A binder for this site on prefoldin subunit alpha, from Candidatus Altarchaeota, faces a mixed chemical problem. The helical surface sets acidic and basic side chains beside leucines and methionines, so a partner must cover greasy patches without stranding the charges around them. All structures and binding outcomes here are computed, and would need experiments to confirm them.

Target sequence: MKMEPSQDKENQVRGLLYQLEVGRKQLDQLVKQEQMIEGALMEINSTVDALNTLKNQKPGDAIMVQVGAGSFMKAKLEDTENVLVGIGAGMSVEKKIPDAVQALQERRTSLTESLKSLRKTMGELTLRIADLNAQAEKMMGPLA

Starting binder, a nanobody: EVQLVESGGGLVQAGGSLRLSCVASGITIENKYMAWYRQPPGNERDWVATIGRISPSYADSVKGRFTVSRDNAKNTLYLQMNSLEPEDTATYYCWDFRRRIWGQGTLVTVSS

Modelled complex:
Amino acid sequence: MKMEPSQDKENQVRGLLYQLEVGRKQLDQLVKQEQMIEGALMEINSTVDALNTLKNQKPGDAIMVQVGAGSFMKAKLEDTENVLVGIGAGMSVEKKIPDAVQALQERRTSLTESLKSLRKTMGELTLRIADLNAQAEKMMGPLA
Amino acid sequence: EVQLVESGGGLVQAGGSLRLSCVASGITIENKYMAWYRQPPGNERDWVATIGRISPSYADSVKGRFTVSRDNAKNTLYLQMNSLEPEDTATYYCWDFRRRIWGQGTLVTVSS
């Protein structure tokens, strides 16, 4: 069944606008993922800094422990050789500090590559959205 | 009203350097996700670099040669381009992911 030229153009515009809506929502989701990855990287950086500080400390040394919202409490170190490292599902393993730093650095490298890949995908989607906008404007411009 | 204005483009010899600026108004760029794109003459626009809160990412073709940064006090995004090649010839655009706006572009021409 053939459609009228003007109705066919209207269907094409509706299709473009739908693709634009979908693309914009996808981009929003990728931005959220980017924020989560950067948050994880910031946490890794903070943890590595903290572990490197422990290399120069002894059991019984006073430390400040962040409790949130810019607040700290005083504590004393019990163990300056080992740390508990979370491995998911509420589980932790004990590692020597150098091994924990190495594992965190490897995770940092992996997340940095994921961030680059994500940003490349965001870039491609951004350009697709721009192309769809240009097509919609071209189809609507002579009448508007 | 939100605007992005690119500047700093021009003619430069291969091997040279150039710094592009993107001045933002109507938004604060601190900790915002922003990017540089480029469009070579007669070709599609390509992603160049993105900067987030703590680290930038670069396209493979510019990694090691280009650096994206920002000056929060001047509300300005920068692209430092070193070791320029004729293939870097393009109009360069600044992009803001949240507002989904482009700047007007600034032309960079690299002669051999």
């Amino acid at each position: 069944m053939k459609m009228e030229p003007s109705q066919d153009k209207e269907n094409q515009v509706r299709g473009l606008l739908y693709q634009l809506e979908v693309g914009r929502k996808q981009l929003d989701q990728l931005v959220k993922q980017e924020q989560m990855i950067e948050g994880a990287l910031m946490e890794i950086n903070s943890t590595v800094d903290a572990l490197n500080t422990l290399k120069n400390q002894k059991p019984g040394d006073a430390i400040m422990v962040q409790v949130g919202a810019g607040s700290f409490m005083k504590a004393k170190l019990e163990d300056t050789e080992n740390v508990l490292v979370g491995i998911g599902a509420g589980m932790s393993v004990e590692k020597k500090i150098p091994d924990a730093v190495q594992a965190l650095q490897e995770r940092r490298t992996s997340l940095t590559e994921s961030l680059k890949s994500l940003r490349k995908t965001m870039g491609e989607l951004t350009l697709r959205i721009a192309d769809l906008n240009a097509q919609a404007e071209k189809m609507m411009g002579p009448l508007a | 009203e939100v605007q992005l204005v690119e500047s700093g483009g021009g003619l430069v010899q291969a091997g040279g350097s150039l710094r592009l600026s993107c001045v933002a108004s109507g938004i604060t760029i601190e900790n915002k996700y922003m990017a540089w794109y480029r469009q070579p003459p007669g070709n599609e626009r390509d992603w160049v670099a993105t900067i987030g809160r703590i680290s930038p990412s670069y396209a493979d073709s510019v990694k090691g040669r280009f650096t994206v940064s920002r000056d929060n006090a001047k509300n300005t995004l920068y692209l430092q381009m070193n070791s320029l090649e004729p293939e870097d010839t393009a109009t360069y655009y600044c992009w803001d992911f949240r507002r989904r706006i482009w700047g007007q572009g600034t032309l960079v021409t690299v002669s051999s």

Numbering runs sequentially along each chain, without an antibody scheme. Each trial mutates the working design, meaning the best binder so far, and is compared with it.

## Trial 1: Position 50

Q: Thr50, in the binder's CDR2 loop, rests against target Arg119. Could glutamate in place of Thr50 cost the binder some grip?

A: Yes, the predicted grip loosens sharply, and no reliable pose emerges. An acid beside arginine looks attractive, but this position may not accommodate a longer, charged side chain.

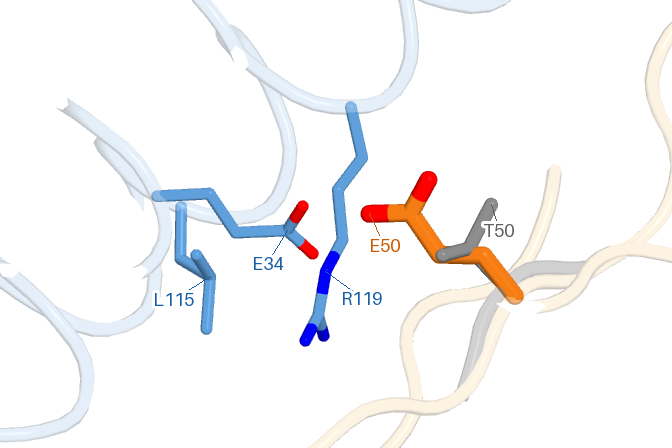
Glutamate (orange) in place of Thr50 (gray), overlaid on the earlier pose, with target Glu34, Leu115 and Arg119 (blue). Each close-up shows one of several predicted models, with close polar atoms joined by dashes; the text goes by what most predictions agree on, which may be fewer bonds.

## Trial 2: Positions 30 and 100

Q: Glu30 in CDR1 has no steady partner. Arg100 in CDR3 forms a salt bridge with target Asp28 and lies against like-charged target Arg24, hydrogen-bonding to its backbone. How would binding shift with glycine in place of both Glu30 and Arg100?

A: It would likely weaken greatly. The binder finds no dependable placement. The glycines may make the loops too flexible, though their effects cannot be separated.

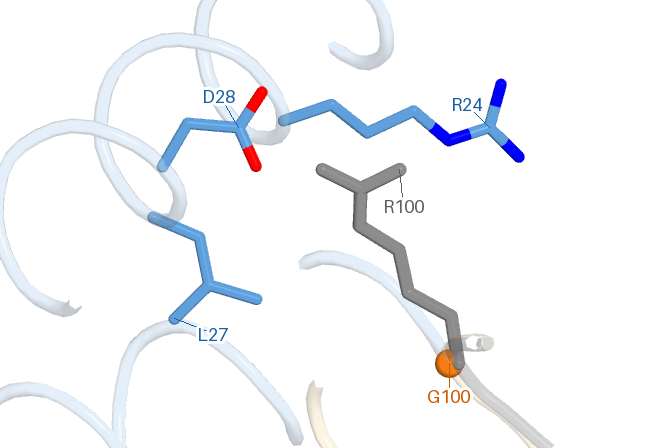
Glycine in place of Arg100, overlaid on the earlier pose, with target Arg24, Leu27 and Asp28.

## Trial 3: Positions 50 and 58

Q: In CDR2, Thr50 contacts target Arg119 and Tyr58 grazes target Lys116. What is the effect on affinity of isoleucine in place of both Thr50 and Tyr58?

A: Predicted affinity falls steeply, with no convincing complex. Losing hydroxyl groups beside a charged surface is one possible cause.

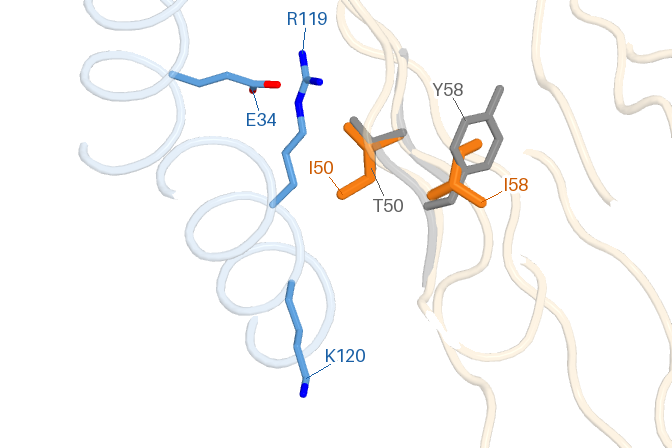
Isoleucine in place of Thr50 and Tyr58, overlaid on the earlier pose, with target Glu34, Arg119 and Lys120.

## Trial 4: Positions 52 and 100

Q: Gly52 in CDR2 brushes target Glu38 and Arg119, while Arg100 engages target Arg24 and Asp28. Would you keep a variant with glutamine in place of Gly52 and tyrosine in place of Arg100?

A: Drop it; predicted binding suffers badly. Without a trustworthy pose, contacts cannot show which mutation is responsible.

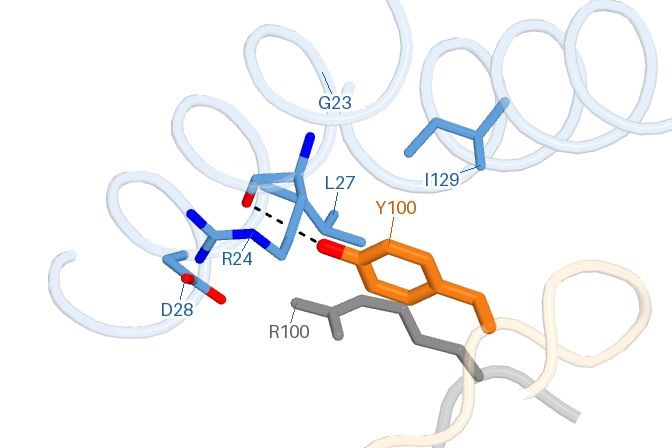
Tyrosine in place of Arg100, with target Arg24, Leu27 and Asp28.

## Trial 5: Positions 55 and 95

Q: Ser55 in CDR2 makes a backbone hydrogen bond to target Arg119, and Trp95 in CDR3 leans on target Thr126. Do aspartate in place of Ser55 and histidine in place of Trp95 improve complementarity?

A: Yes, computed binding improves greatly, and both mutations enter the working design. The new residues keep the same contacts, which leaves the gain unexplained. Aspartate may suit the positive charge around target Arg119, but neither mutation can be credited alone.

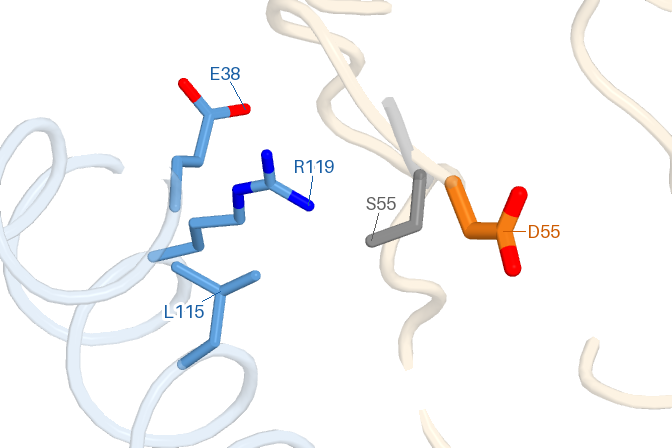
Aspartate in place of Ser55, with target Glu38, Leu115 and Arg119.

## Trial 6: Position 52

Q: Gly52 lies just within reach of target Glu38 and Arg119. With leucine in place of Gly52, would you call the binder stronger or weaker?

A: Much weaker, by prediction, and its placement becomes uncertain. A bulky hydrocarbon probably fits poorly between these charged residues.

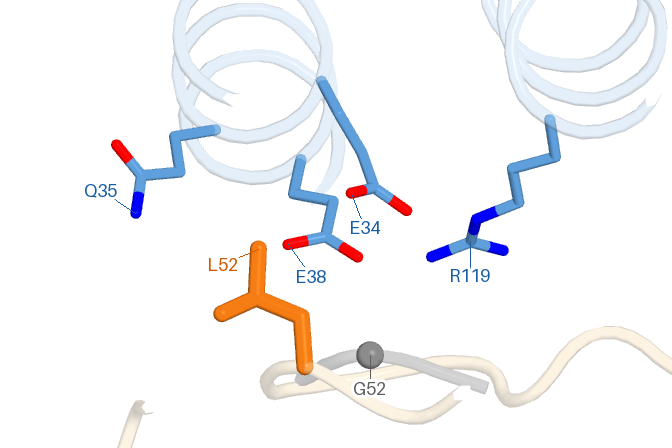
Leucine in place of Gly52, with target Glu34, Gln35, Glu38 and Arg119.

## Trial 7: Positions 57 and 100

Q: Ser57 in CDR2 touches target Lys116 and hydrogen-bonds to target Arg119; Arg100 meets target Arg24 and Asp28. Could glutamate in place of both Ser57 and Arg100 cost some grip?

A: Yes, the modelled grip loosens severely, leaving no credible pose. Both acids have basic target residues nearby, so charge matching alone seems insufficient. Either mutation could be responsible.

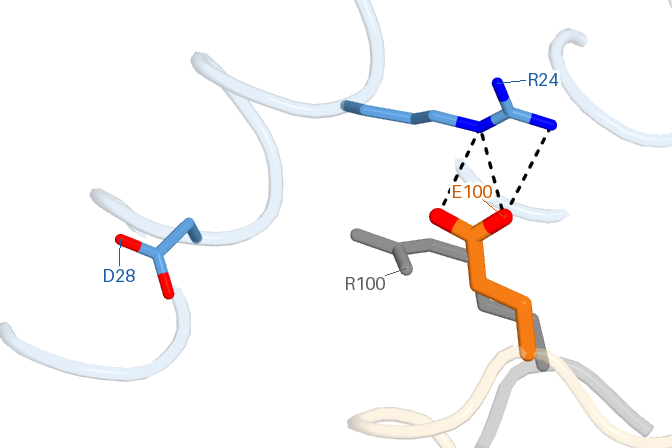
Glutamate in place of Arg100, with target Arg24 and Asp28.

## Trial 8: Positions 53 and 57

Q: Arg53 in CDR2 holds target Glu38 by a salt bridge and a backbone hydrogen bond, and also bonds to the backbone of target Gln35. Ser57 contacts target Lys116 and Arg119. How would binding shift with proline in place of Arg53 and glycine in place of Ser57?

A: It would probably weaken drastically. No clear binding mode appears. Proline cannot donate a backbone hydrogen bond and glycine has no hydroxyl, so the loop may lose polar anchors.

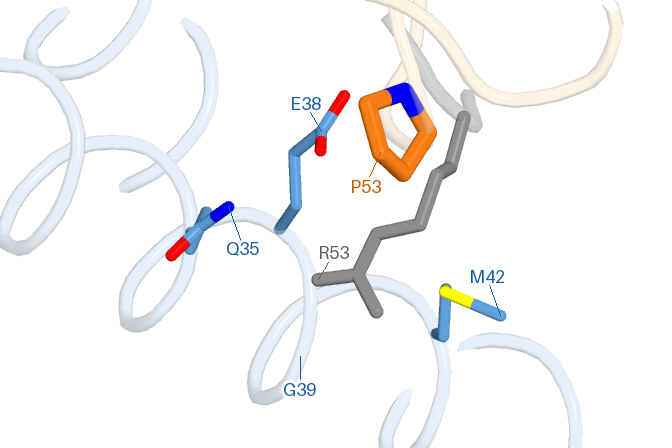
Proline in place of Arg53, overlaid on the earlier pose, with target Gln35, Glu38 and Met42.

## Trial 9: Positions 54 and 56

Q: In CDR2, Ile54 nestles against target Glu38, Leu41 and Met42, and Pro56 skims target Arg119. How do lysine in place of Ile54 and alanine in place of Pro56 affect affinity?

A: Expected affinity drops sharply, and the pose is unresolved. Lysine may bring charge onto a greasy patch, while losing proline may slacken the loop.

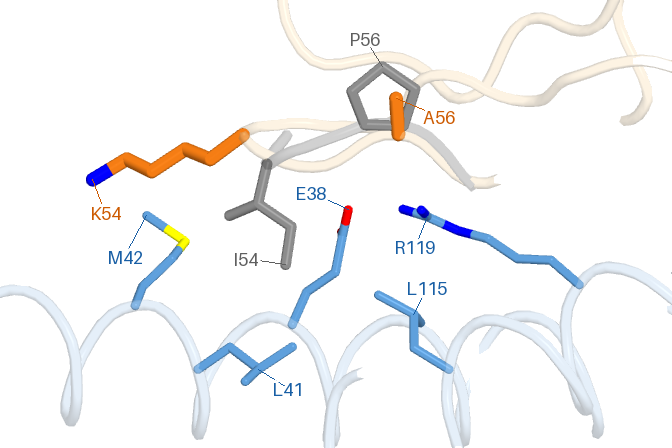
Lysine in place of Ile54 and alanine in place of Pro56, overlaid on the earlier pose, with target Leu41, Met42 and Arg119.

## Trial 10: Positions 53 and 54

Q: Arg53 bonds to target Gln35 and Glu38, while Ile54 covers target Glu38, Leu41 and Met42. Would you keep tryptophan in place of Arg53 with leucine in place of Ile54?

A: Drop the pair; predicted binding suffers. Both residues retain backbone hydrogen bonds to target Glu38. Trp53 lies across target Gln35, Glu38 and Met42, Leu54 covers only Leu41 and Met42, and binder Arg98 reaches target Val31. The new packing may not repay the lost salt bridge.

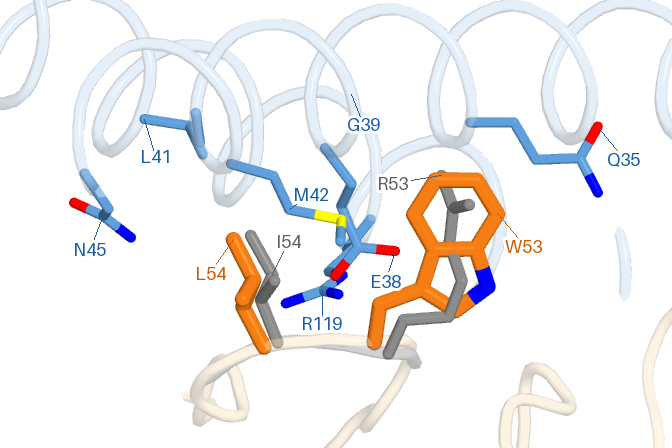
Tryptophan in place of Arg53 and leucine in place of Ile54, with target Gln35, Glu38, Leu41 and Met42.

## Trial 11: Position 100

Q: Arg100 pairs with target Asp28 and sits against target Arg24. Does glutamate in place of Arg100 improve complementarity?

A: Yes, modelled binding improves, and the mutation joins the working design. Glu100 gives up target Asp28 for a salt bridge with Arg24, probably turning repulsion into attraction. This suggests that the loss in trial 7 involves the Ser57 mutation.

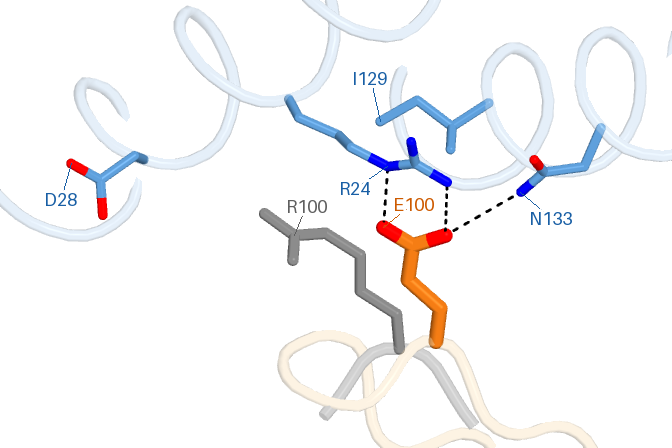
Glutamate in place of Arg100, with target Arg24, Asp28, Ile129 and Asn133.

## Trial 12: Positions 54 and 95

Q: Ile54 contacts target Glu38, Leu41 and Met42, and His95 rests on target Thr126. Is the binder stronger or weaker with phenylalanine in place of both Ile54 and His95?

A: Far weaker in the prediction, with no settled pose. A rigid ring may crowd position 54, or position 95 may miss a polar ring nitrogen.

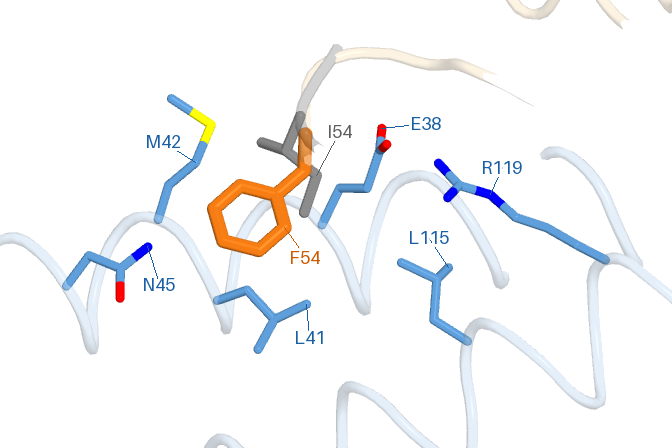
Phenylalanine in place of Ile54, with target Glu38, Leu41 and Met42.

## Trial 13: Positions 57 and 97

Q: Ser57 sits against target Lys116 and Arg119, and Phe97 in CDR3 against target Leu27 and Val31. Could histidine in place of Ser57 and leucine in place of Phe97 cost some grip?

A: Yes, the computed grip loosens greatly, and no reliable complex forms. Histidine may be too large for serine's niche, although this pair does not isolate it.

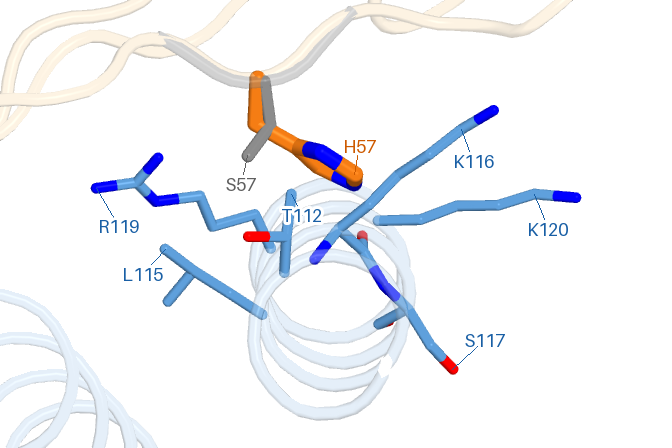
Histidine in place of Ser57, overlaid on the earlier pose, with target Lys116, Arg119 and Lys120.

## Trial 14: Positions 33 and 97

Q: Tyr33 in CDR1 hydrogen-bonds to target Glu34 and touches target Met122; Phe97 covers target Leu27 and Val31. How would binding shift with histidine in place of Tyr33 and leucine in place of Phe97?

A: It would probably strengthen, and the working design takes both mutations. His33 preserves tyrosine's contacts, Leu97 retains only target Leu27, and binder Ile54 loses its backbone bond to target Glu38. These contacts do not explain the gain. Leucine's acceptance here does cast suspicion on His57 in trial 13.

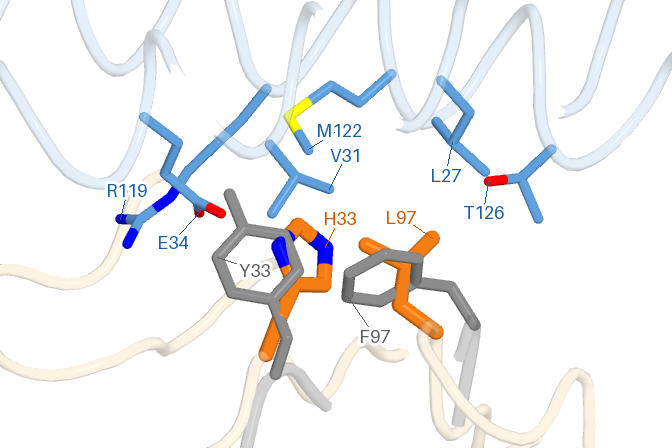
Histidine in place of Tyr33 and leucine in place of Phe97, with target Leu27, Val31, Glu34 and Met122.

## Trial 15: Positions 52 and 53

Q: Gly52 lightly contacts target Glu38 and Arg119, while Arg53 engages target Gln35, Glu38 and Met42. What do asparagine in place of Gly52 and leucine in place of Arg53 do to affinity?

A: There is no discernible predicted effect, so the working design stands. Asn52 hydrogen-bonds to target Glu34 and Glu38, and binder Ile54 gains backbone bonds to target Glu38 and Arg119. These may offset the salt bridge that Leu53 cannot make.

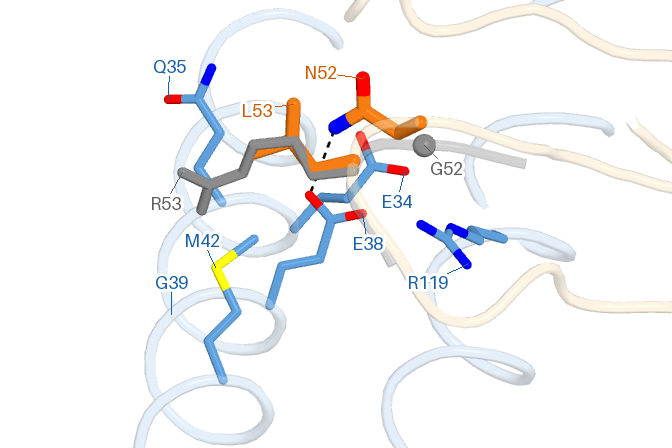
Asparagine in place of Gly52 and leucine in place of Arg53, with target Glu34, Glu38 and Met42.

## Trial 16: Position 52

Q: Gly52 has only glancing contact with target Glu38 and Arg119. Would you keep phenylalanine in place of Gly52?

A: Drop it; computed binding suffers heavily. The ring presses on target Gln35 and Glu38. Despite gains elsewhere, including a salt bridge from binder Arg98 to target Asp28, binder His33, Tyr37 and Arg53 lose packing against target Met122, Gly123 and Glu38, respectively. The added bulk probably shifts the interface.

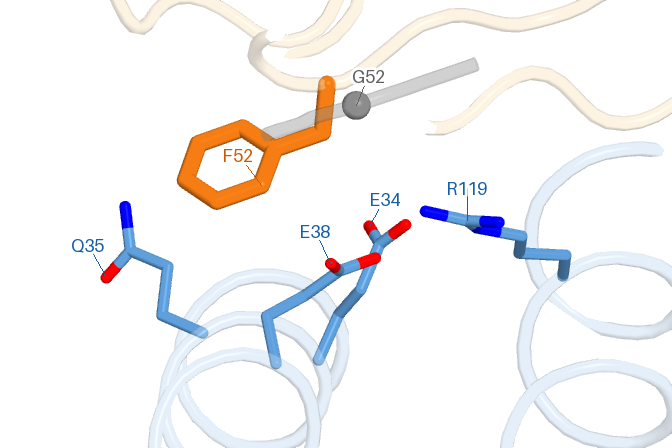
Phenylalanine in place of Gly52, with target Glu34, Gln35, Glu38 and Arg119.

## Trial 17: Positions 51 and 57

Q: Ile51 in CDR2 scarcely reaches target Arg119, to which Ser57 hydrogen-bonds. Do tryptophan in place of Ile51 and glutamate in place of Ser57 improve complementarity?

A: No, predicted binding worsens greatly. Trp51 finds no steady partner, and Glu57 touches target Lys116 and Arg119 without the hydrogen bond. Binder Trp47 also loses its packing against target Arg119. Losing serine's close fit may be the cause, though the new tryptophan could contribute.

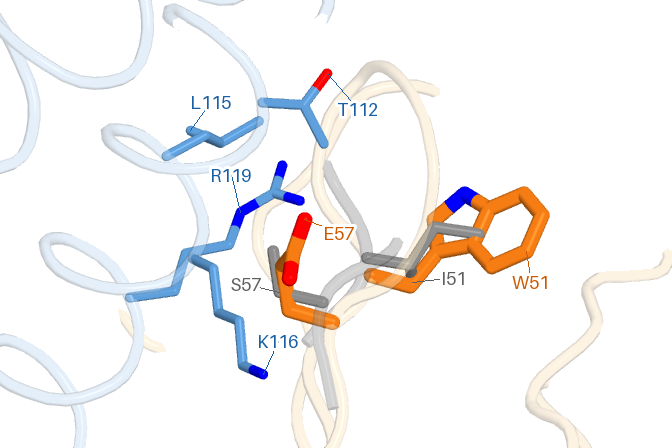
Tryptophan in place of Ile51 and glutamate in place of Ser57, with target Lys116 and Arg119.

## Trial 18: Positions 50 and 51

Q: Thr50 rests on target Arg119, which Ile51 only grazes. With serine in place of Thr50 and arginine in place of Ile51, is the binder stronger or weaker?

A: Neither; predicted binding is comparable, and the working design is unchanged. Both contacts persist. Serine plausibly fills threonine's role as a small hydroxyl residue, while position 51 stays peripheral.

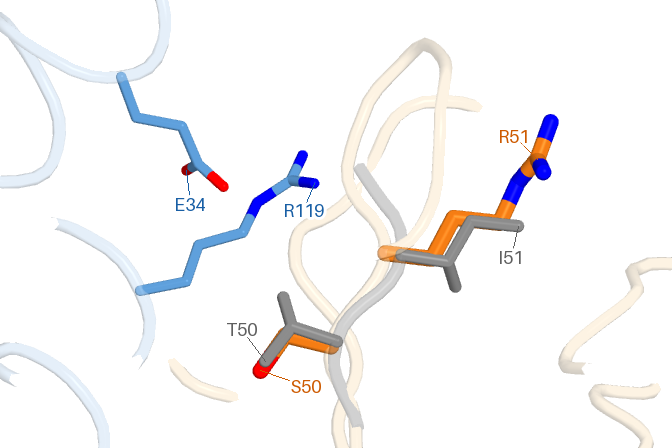
Serine in place of Thr50 and arginine in place of Ile51, with target Glu34 and Arg119.

## What the target wants

The best design carries His33, Asp55, His95, Leu97 and Glu100, from trials 5, 11 and 14. It has a confidently modelled interface and is predicted to bind far better than the start.

Final sequence: EVQLVESGGGLVQAGGSLRLSCVASGITIENKHMAWYRQPPGNERDWVATIGRIDPSYADSVKGRFTVSRDNAKNTLYLQMNSLEPEDTATYYCHDLRREIWGQGTLVTVSS

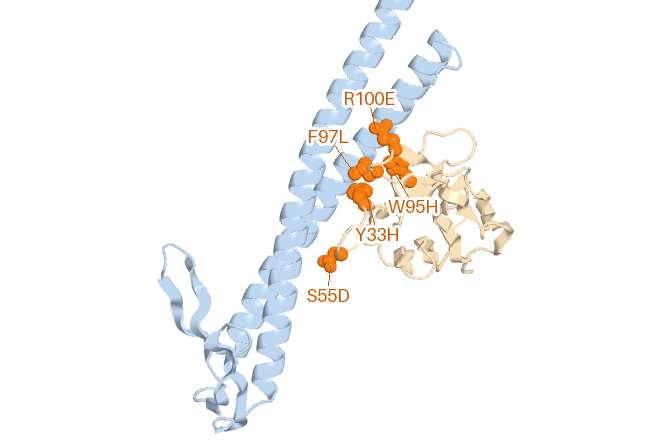
The final complex, with the target pale blue, the binder pale orange and the mutated side chains as orange spheres.

The predictions favor a CDR2 that combines small polar residues with a compact hydrophobic contact. Hydroxyl side chains at binder positions 50 and 57 suit target Arg119, while Asp55 bonds to target Thr112 and Arg119. Binder Arg53 pairs with target Glu38, and Ile54 covers target Leu41 and Met42. Position 52 suits glycine, or asparagine when accompanied by Leu53.

Elsewhere, they favor glutamate at position 100 facing target Arg24, the only gain traced to a single mutation. Binder His33 meets target Glu34 and Met122, His95 meets target Thr126, and Leu97 meets target Leu27. The binder's framework residues Tyr37, Arg45, Trp47 and Trp102, never mutated here, line the target helix from Arg119 to Ala130.

The predictions argue against bulky hydrophobic residues at position 52 and glutamate at position 50. They also discourage replacing Ile54 or Ser57, although that evidence comes only from paired mutations. A nearby opposite charge appears to help only where the side chain also fits.